Nanobody mutations against an AlpA family phage regulatory protein

The surface covered by the nanobody lay mostly along the C-terminal helix of the target, an AlpA family phage regulatory protein from Burkholderiales. It extended onto a neighbouring loop and the end of an earlier helix. All structures were models, and each effect on binding was predicted by assessing the modelled interface, not measured.

Target sequence: MLDLKDALLRIDVVKQATGLSRATIYRRMKTNDFPAPCRLSARCSRWPAESIRNWIQAQRSLAESV

Starting nanobody sequence: QVQLQESGGGSVQPGGSLTLSCAASGYTSSILSMGWFRQAPGKENEGVAAINRYSGATTYADSVKGRFTISRDNAKDTVYLRMNSLKPEDTAIYYCASATFNVRTGKGSIYWGQGTQVTVSS

Computed backbone of the complex, before any changes:
Amino acid sequence: MLDLKDALLRIDVVKQATGLSRATIYRRMKTNDFPAPCRLSARCSRWPAESIRNWIQAQRSLAESV
Amino acid sequence: QVQLQESGGGSVQPGGSLTLSCAASGYTSSILSMGWFRQAPGKENEGVAAINRYSGATTYADSVKGRFTISRDNAKDTVYLRMNSLKPEDTAIYYCASATFNVRTGKGSIYWGQGTQVTVSS
């Protein structure tokens, strides 16, 4: 069975997982405030699932501890 | 790396009000959320309030709901905790915390201030 923690996520999955718009994701990448993708081509970007998971955990960690 | 500096603590009578401030410095673009925690002597550290840097969403402990308000000024990298209707049970050291994400390592970290004392007594 494939280990899905190594999966490369499409932008639509990243939007759903984070709740961010496409514009916000790319804006934050420009300022190094979001995990960088693996660029497969000029118009094809994928994000490692583990990076997105770690970002989500950091985003929510304080609220979950309250 | 992020540094946090709390201020605004002090002594107040029951029913009184205080406002705490926490200014962040350093790599503040890495901050995703900020919050307040407190620890009374002999008790566990407990979460009080948190605020998301971007959405502004807030979370409060049940014990402070309706009395405490967390807010932010992103231009100053500062969060505030307005504490109204203070009770002796609110006596504690209040710590500011920030949750960050390092894009280079792909890891999150929590940074803590040194704490500010709030004392509510007659």

Residues are numbered sequentially along each chain, without an antibody numbering scheme. Each round mutated the reference, meaning the best nanobody so far, and was compared with it.

Round 1 tried N52Q in CDR2, and predicted binding was essentially unchanged. The asparagine had only grazed target Q59, whereas the longer glutamine lay against it and formed a hydrogen bond. The added contact brought no clear benefit, and the starting design remained the reference.

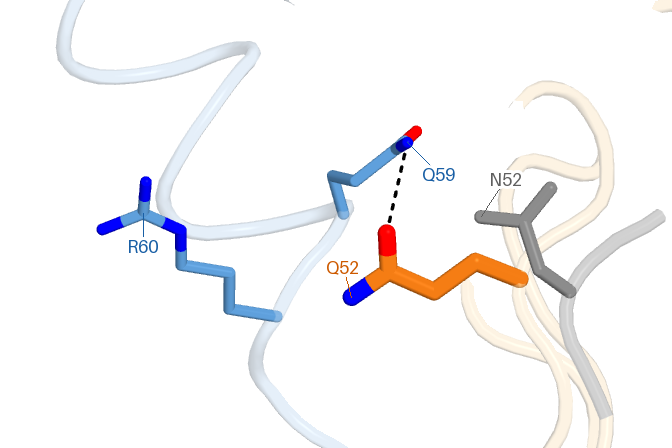
N52Q beside target Q59 and R60, with the old side chain in gray, the new one in orange and target residues in blue. Dashes in these pictures mark polar contacts in a single prediction; the text counts only contacts that most of the models share.

Round 2 tried G106N in CDR3, which improved predicted binding. The glycine had offered only a backbone hydrogen bond to target N54. Asparagine kept that bond and added a side chain that rested against target S51 and hydrogen bonded to it. Pairing an amide with this hydroxyl probably accounted for the gain, and G106N entered the reference.

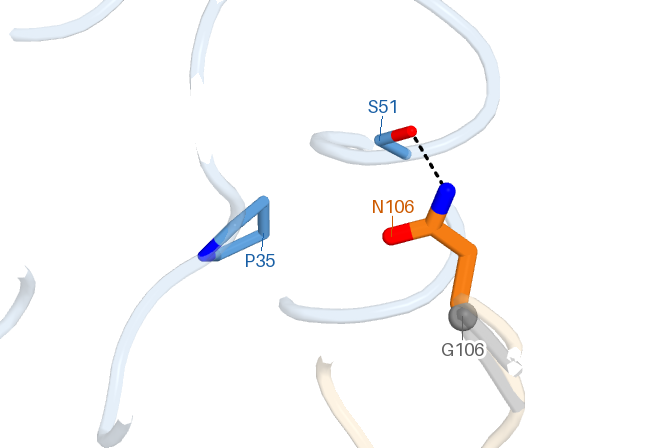
G106N with target P35 and S51.

S98D, in CDR3, followed in round 3 and gave a large predicted loss. The serine had made only marginal contact with target L62, and the variant could not be placed reliably on the target. So small a contact did not explain the loss, and the mutation was set aside.

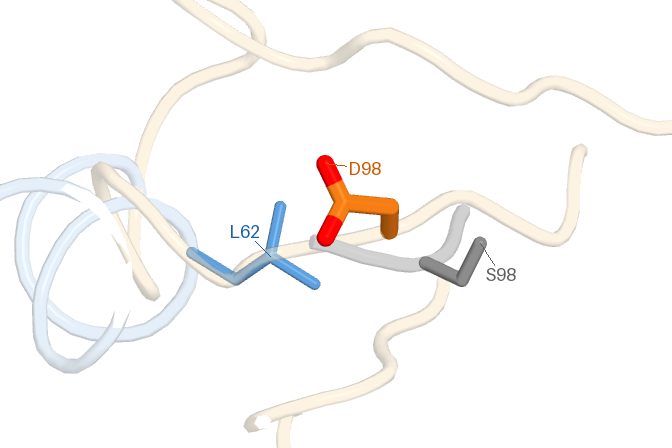
S98D laid onto the reference pose, near target L62.

With F101Q in round 4, predicted binding was much weaker. This CDR3 phenylalanine had lain against target P35, N54, W55 and A58, spanning the loop and the C-terminal helix. The glutamine variant had no dependable docked position, probably because a flexible polar side chain could not replace a broad ring on this largely nonpolar patch. F101 stayed.

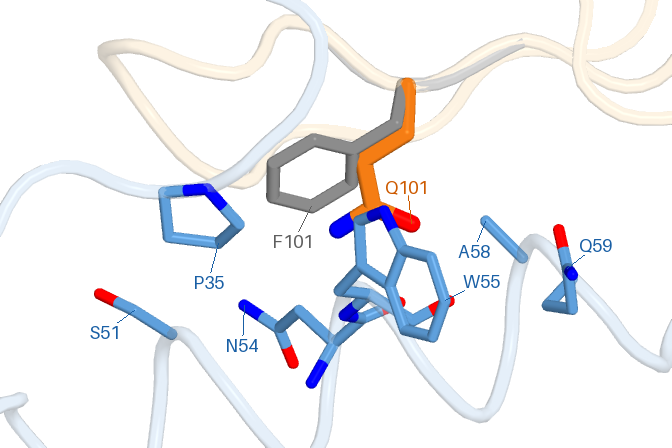
F101Q laid onto the reference pose, among target P35, N54, W55 and A58.

Round 5 combined L32I+Y54K+N106Q and left predicted binding about the same. In CDR1, isoleucine touched target A58 and Q59 as leucine had. In CDR2, lysine traded the tyrosine's contact with target R28 for a salt bridge to target D33. Glutamine at 106 kept the asparagine's interactions and also hydrogen bonded to the backbone of target A36.

Elsewhere, binder N52 gained a hydrogen bond to target Q59, while binder V103 and I110 lost touch with target F34 and L62, respectively. Polar gains and nonpolar losses may have cancelled, and none of the mutations was kept.

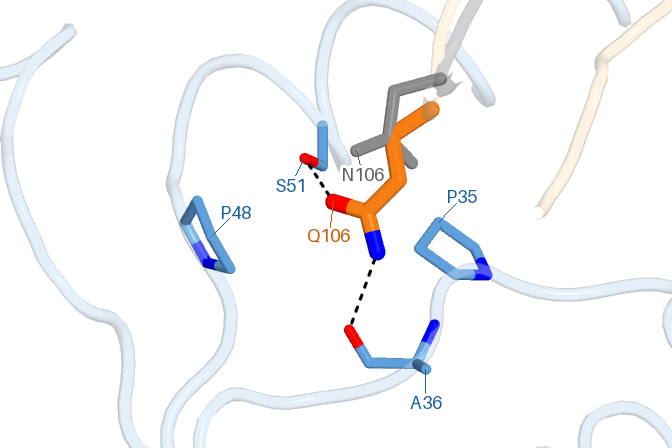
N106Q with target P35, A36, P48 and S51.

Y54G+F101S+I110S, in round 6, made a far poorer predicted binder with no reliable pose. It removed the tyrosine against target R28, the phenylalanine over the patch around target W55, and the CDR3 isoleucine against target L62. Losing the ring at 101 may have been enough, given round 4, but the effects could not be separated. The reference stood.

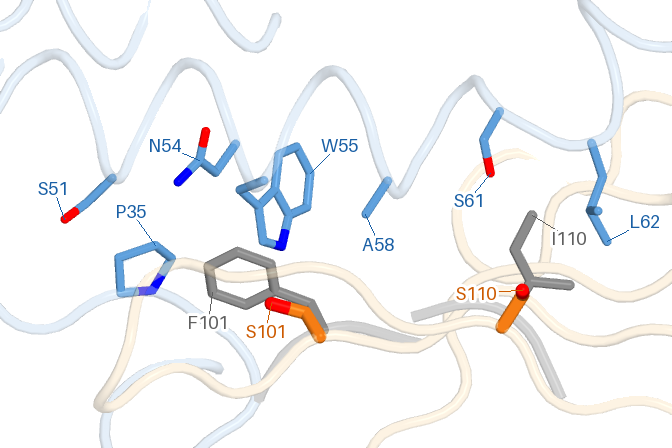
F101S and I110S laid onto the reference pose, with target P35, W55, A58 and L62.

Round 7 tested A50S in CDR2, with no real change in predicted binding. Both alanine and serine sat against target L62, and the hydroxyl found no hydrogen-bonding partner on the target. Either small residue appeared to fit, and alanine was retained.

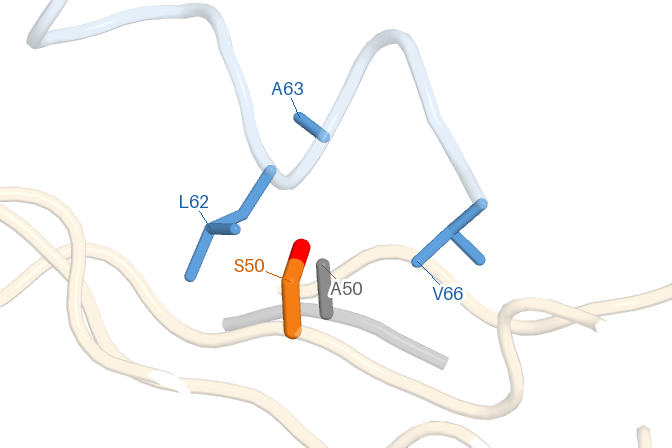
A50S with target L62, A63 and V66.

In round 8, A50L+N52L+F101E sharply reduced predicted binding, and the complex could not be modelled with confidence. The mutations enlarged a small residue beside target L62, removed an amide near target Q59, and put a charge in place of the ring at 101. A carboxylate would be expected to suit target P35 and W55 poorly, though crowding at binder position 50 may also have contributed. All were discarded.

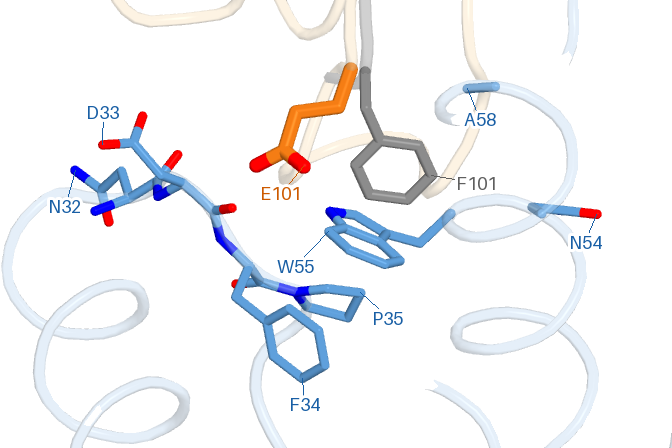
F101E laid onto the reference pose, among target D33, P35, N54, W55 and A58.

Round 9 tested L32I alone, and the variant was predicted to bind worse. Isoleucine still met target A58 and Q59. Binder N52 gained a hydrogen bond to target Q59, but binder A97 lost contact with target L62. Branching closer to the backbone may have shifted the fit along the helix, a cost that the other mutations in round 5 could have masked. Leucine stayed.

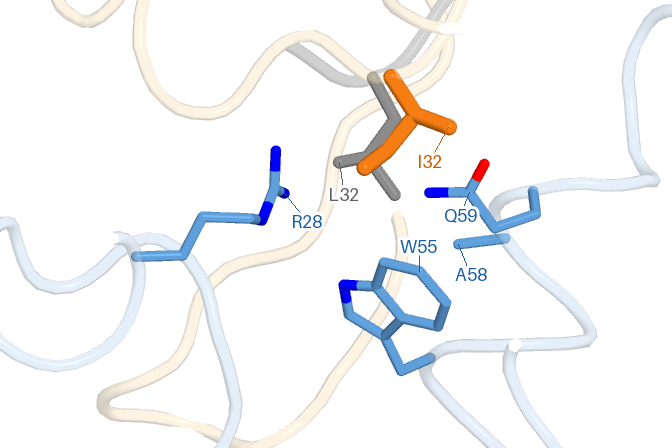
L32I with target R28, W55, A58 and Q59.

Y54W, in round 10, left predicted binding roughly level. Tryptophan preserved the tyrosine's contact with target R28 and also reached target D33. Either ring could lie alongside an arginine, and the extra area apparently added little, so the reference did not change.

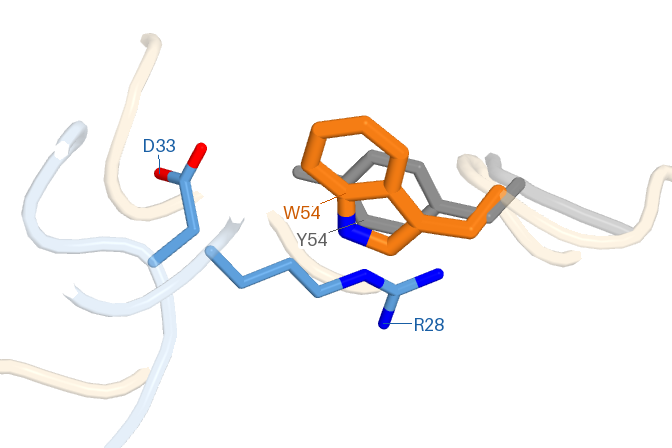
Y54W with target R28 and D33.

Round 11 introduced L32P, and predicted binding was weaker. Proline touched target A58 and Q59, just as leucine had, so the contacts alone did not explain the loss. Its short, rigid ring may have fitted the helix less well or constrained CDR1. It was not carried forward.

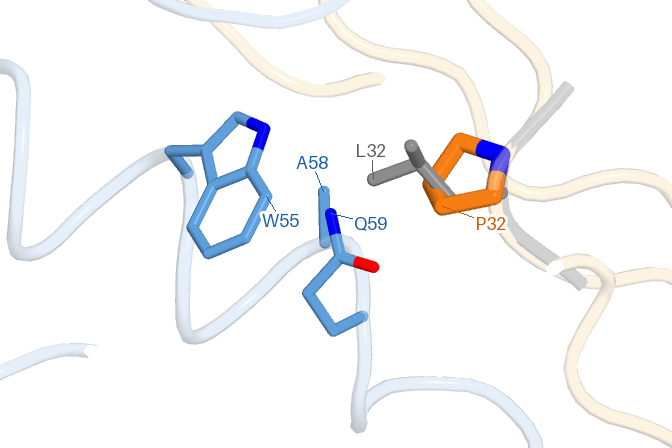
L32P with target W55, A58 and Q59.

S33A+S98D+A99S came next, in round 12, and produced a predicted gain. Alanine at CDR1 position 33, like the serine before it, only brushed target Q59 and L62, and aspartate at 98 remained at the fringe of target L62. The clearest change was at CDR3 position 99, where serine kept the alanine's contact with target L62 and added hydrogen bonds to target S61 and the backbone of target A58.

Binder S30 also settled against target D33, hydrogen bonding to it and to the backbone of target N32, while binder V103 lost contact with target F34. The new hydrogen bonds were a plausible source of the gain, but no mutation could be credited individually. All three entered the reference, including S98D, whose effect evidently depended on its surroundings given its large predicted cost alone.

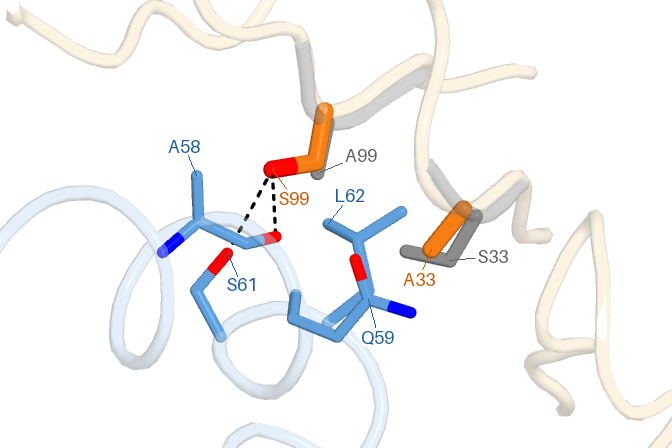
A99S and S33A with target A58, Q59, S61 and L62.

Round 13 tried G35Y+T59K+S99L, which was predicted to bind far worse and gave no trustworthy pose. In the reference, CDR1 G35 had been just within reach of target L62, CDR2 T59 had rested on target A63 and V66, and binder S99 had hydrogen bonded to the helix. Bulkier residues probably crowded this region, and leucine could not supply the serine's side-chain bonds. The set was dropped.

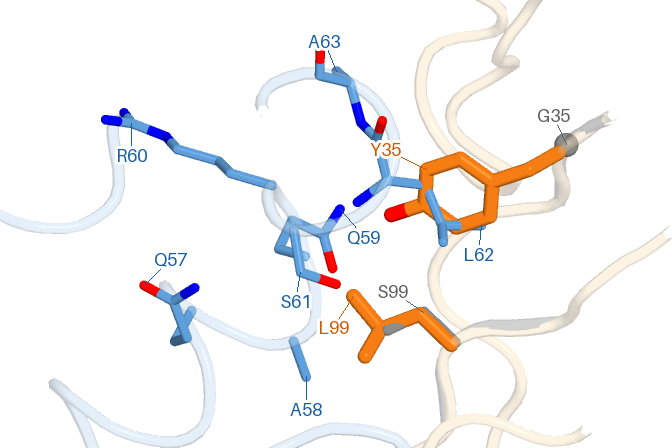
S99L and G35Y laid onto the reference pose, along the target helix around A58, S61 and L62.

With N52D in round 14, predicted binding was stronger. The asparagine was by now hydrogen bonded to target Q59, and aspartate kept that bond, so no new contact explained the gain. A charged carboxylate may have been a better acceptor for the glutamine's amide. N52D joined the reference.

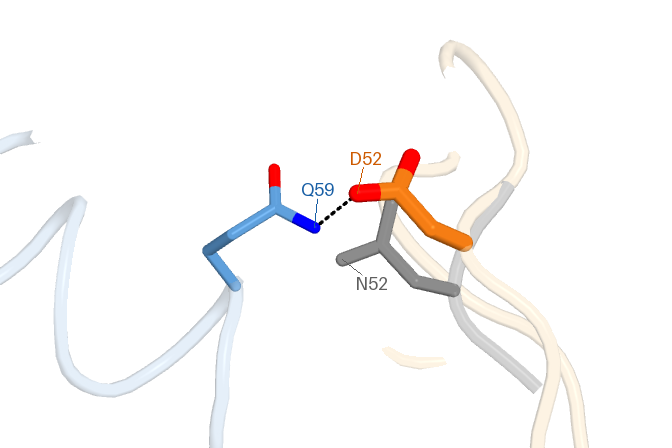
N52D with target Q59.

Round 15 combined L32F+Y54I+G108N, and predicted binding was greatly reduced, with no convincing pose. In the reference, binder L32 had nestled against target W55, A58 and Q59, with a backbone hydrogen bond to the last. Binder Y54 had touched target T24 and R28 and hydrogen bonded to target R27, while CDR3 G108 had skimmed target A58. Added bulk at 32 or 108, or loss of the tyrosine's ring and hydroxyl, could each have been responsible. None was kept.

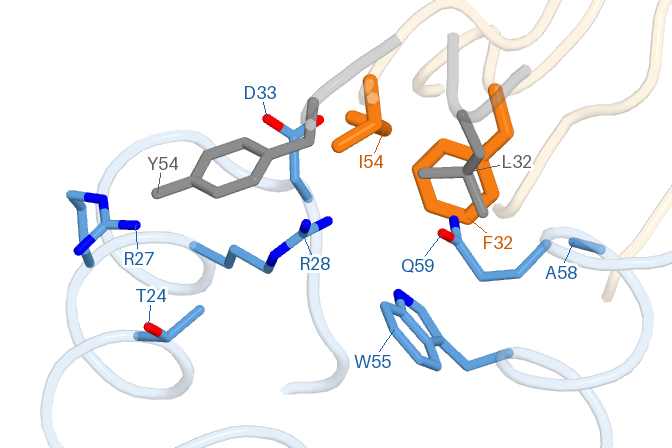
L32F and Y54I with target T24, R27, R28, W55, A58 and Q59.

In round 16, L32A+A33V+D52Y caused a large predicted loss. Alanine at 32 still touched target Q59 but gave up the backbone bond and the contacts with target W55 and A58. Valine at 33 pressed more closely on target Q59 and L62. Tyrosine at 52 lay against target Q59 and A63 without the aspartate's hydrogen bond.

Binder S30 also lost its bond to the backbone of target N32, and binder A50 lost contact with target L62. The new nonpolar contacts apparently did not make up for these losses, and the reference was retained.

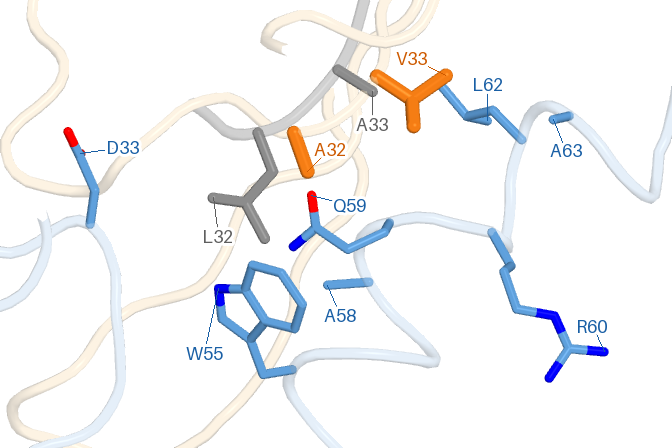
L32A and A33V with target W55, A58, Q59 and L62.

The best design overall was the round 14 reference, carrying S33A+N52D+S98D+A99S+G106N. It was predicted to bind far better than the starting nanobody, and its interface was modelled with confidence.

Final nanobody sequence: QVQLQESGGGSVQPGGSLTLSCAASGYTSSILAMGWFRQAPGKENEGVAAIDRYSGATTYADSVKGRFTISRDNAKDTVYLRMNSLKPEDTAIYYCADSTFNVRTNKGSIYWGQGTQVTVSS

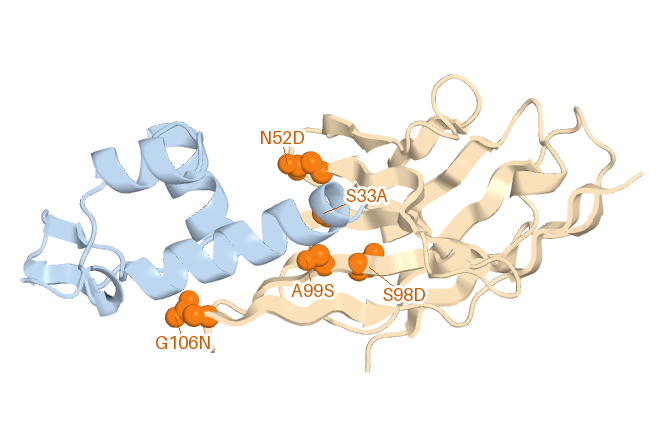
The whole final complex, with the target in pale blue, the nanobody in pale orange and side chains that differ from the start as orange spheres.

Overall, the predictions favored a nonpolar core on the target's C-terminal helix. It consisted of binder F101 over target P35 and W55, and binder L32 against target W55, A58 and Q59. Binder F37, A50 and I110 surrounded target L62, and binder T59 covered the helix tip, although only position 50 among these was varied alone. Around the core, the predictions favored short polar side chains: N106 facing target S51, D52 facing target Q59 and, as part of a combination, S99 facing target S61. Binder position 54 accepted either tyrosine or tryptophan beside target R28.

The predictions argued against polar replacements for binder F101, other shapes in place of binder L32, and S98D without its companion mutations. Added bulk near target L62 also looked unfavorable, though it was tested only in combinations. An extra hydrogen bond or salt bridge did not by itself guarantee stronger predicted binding.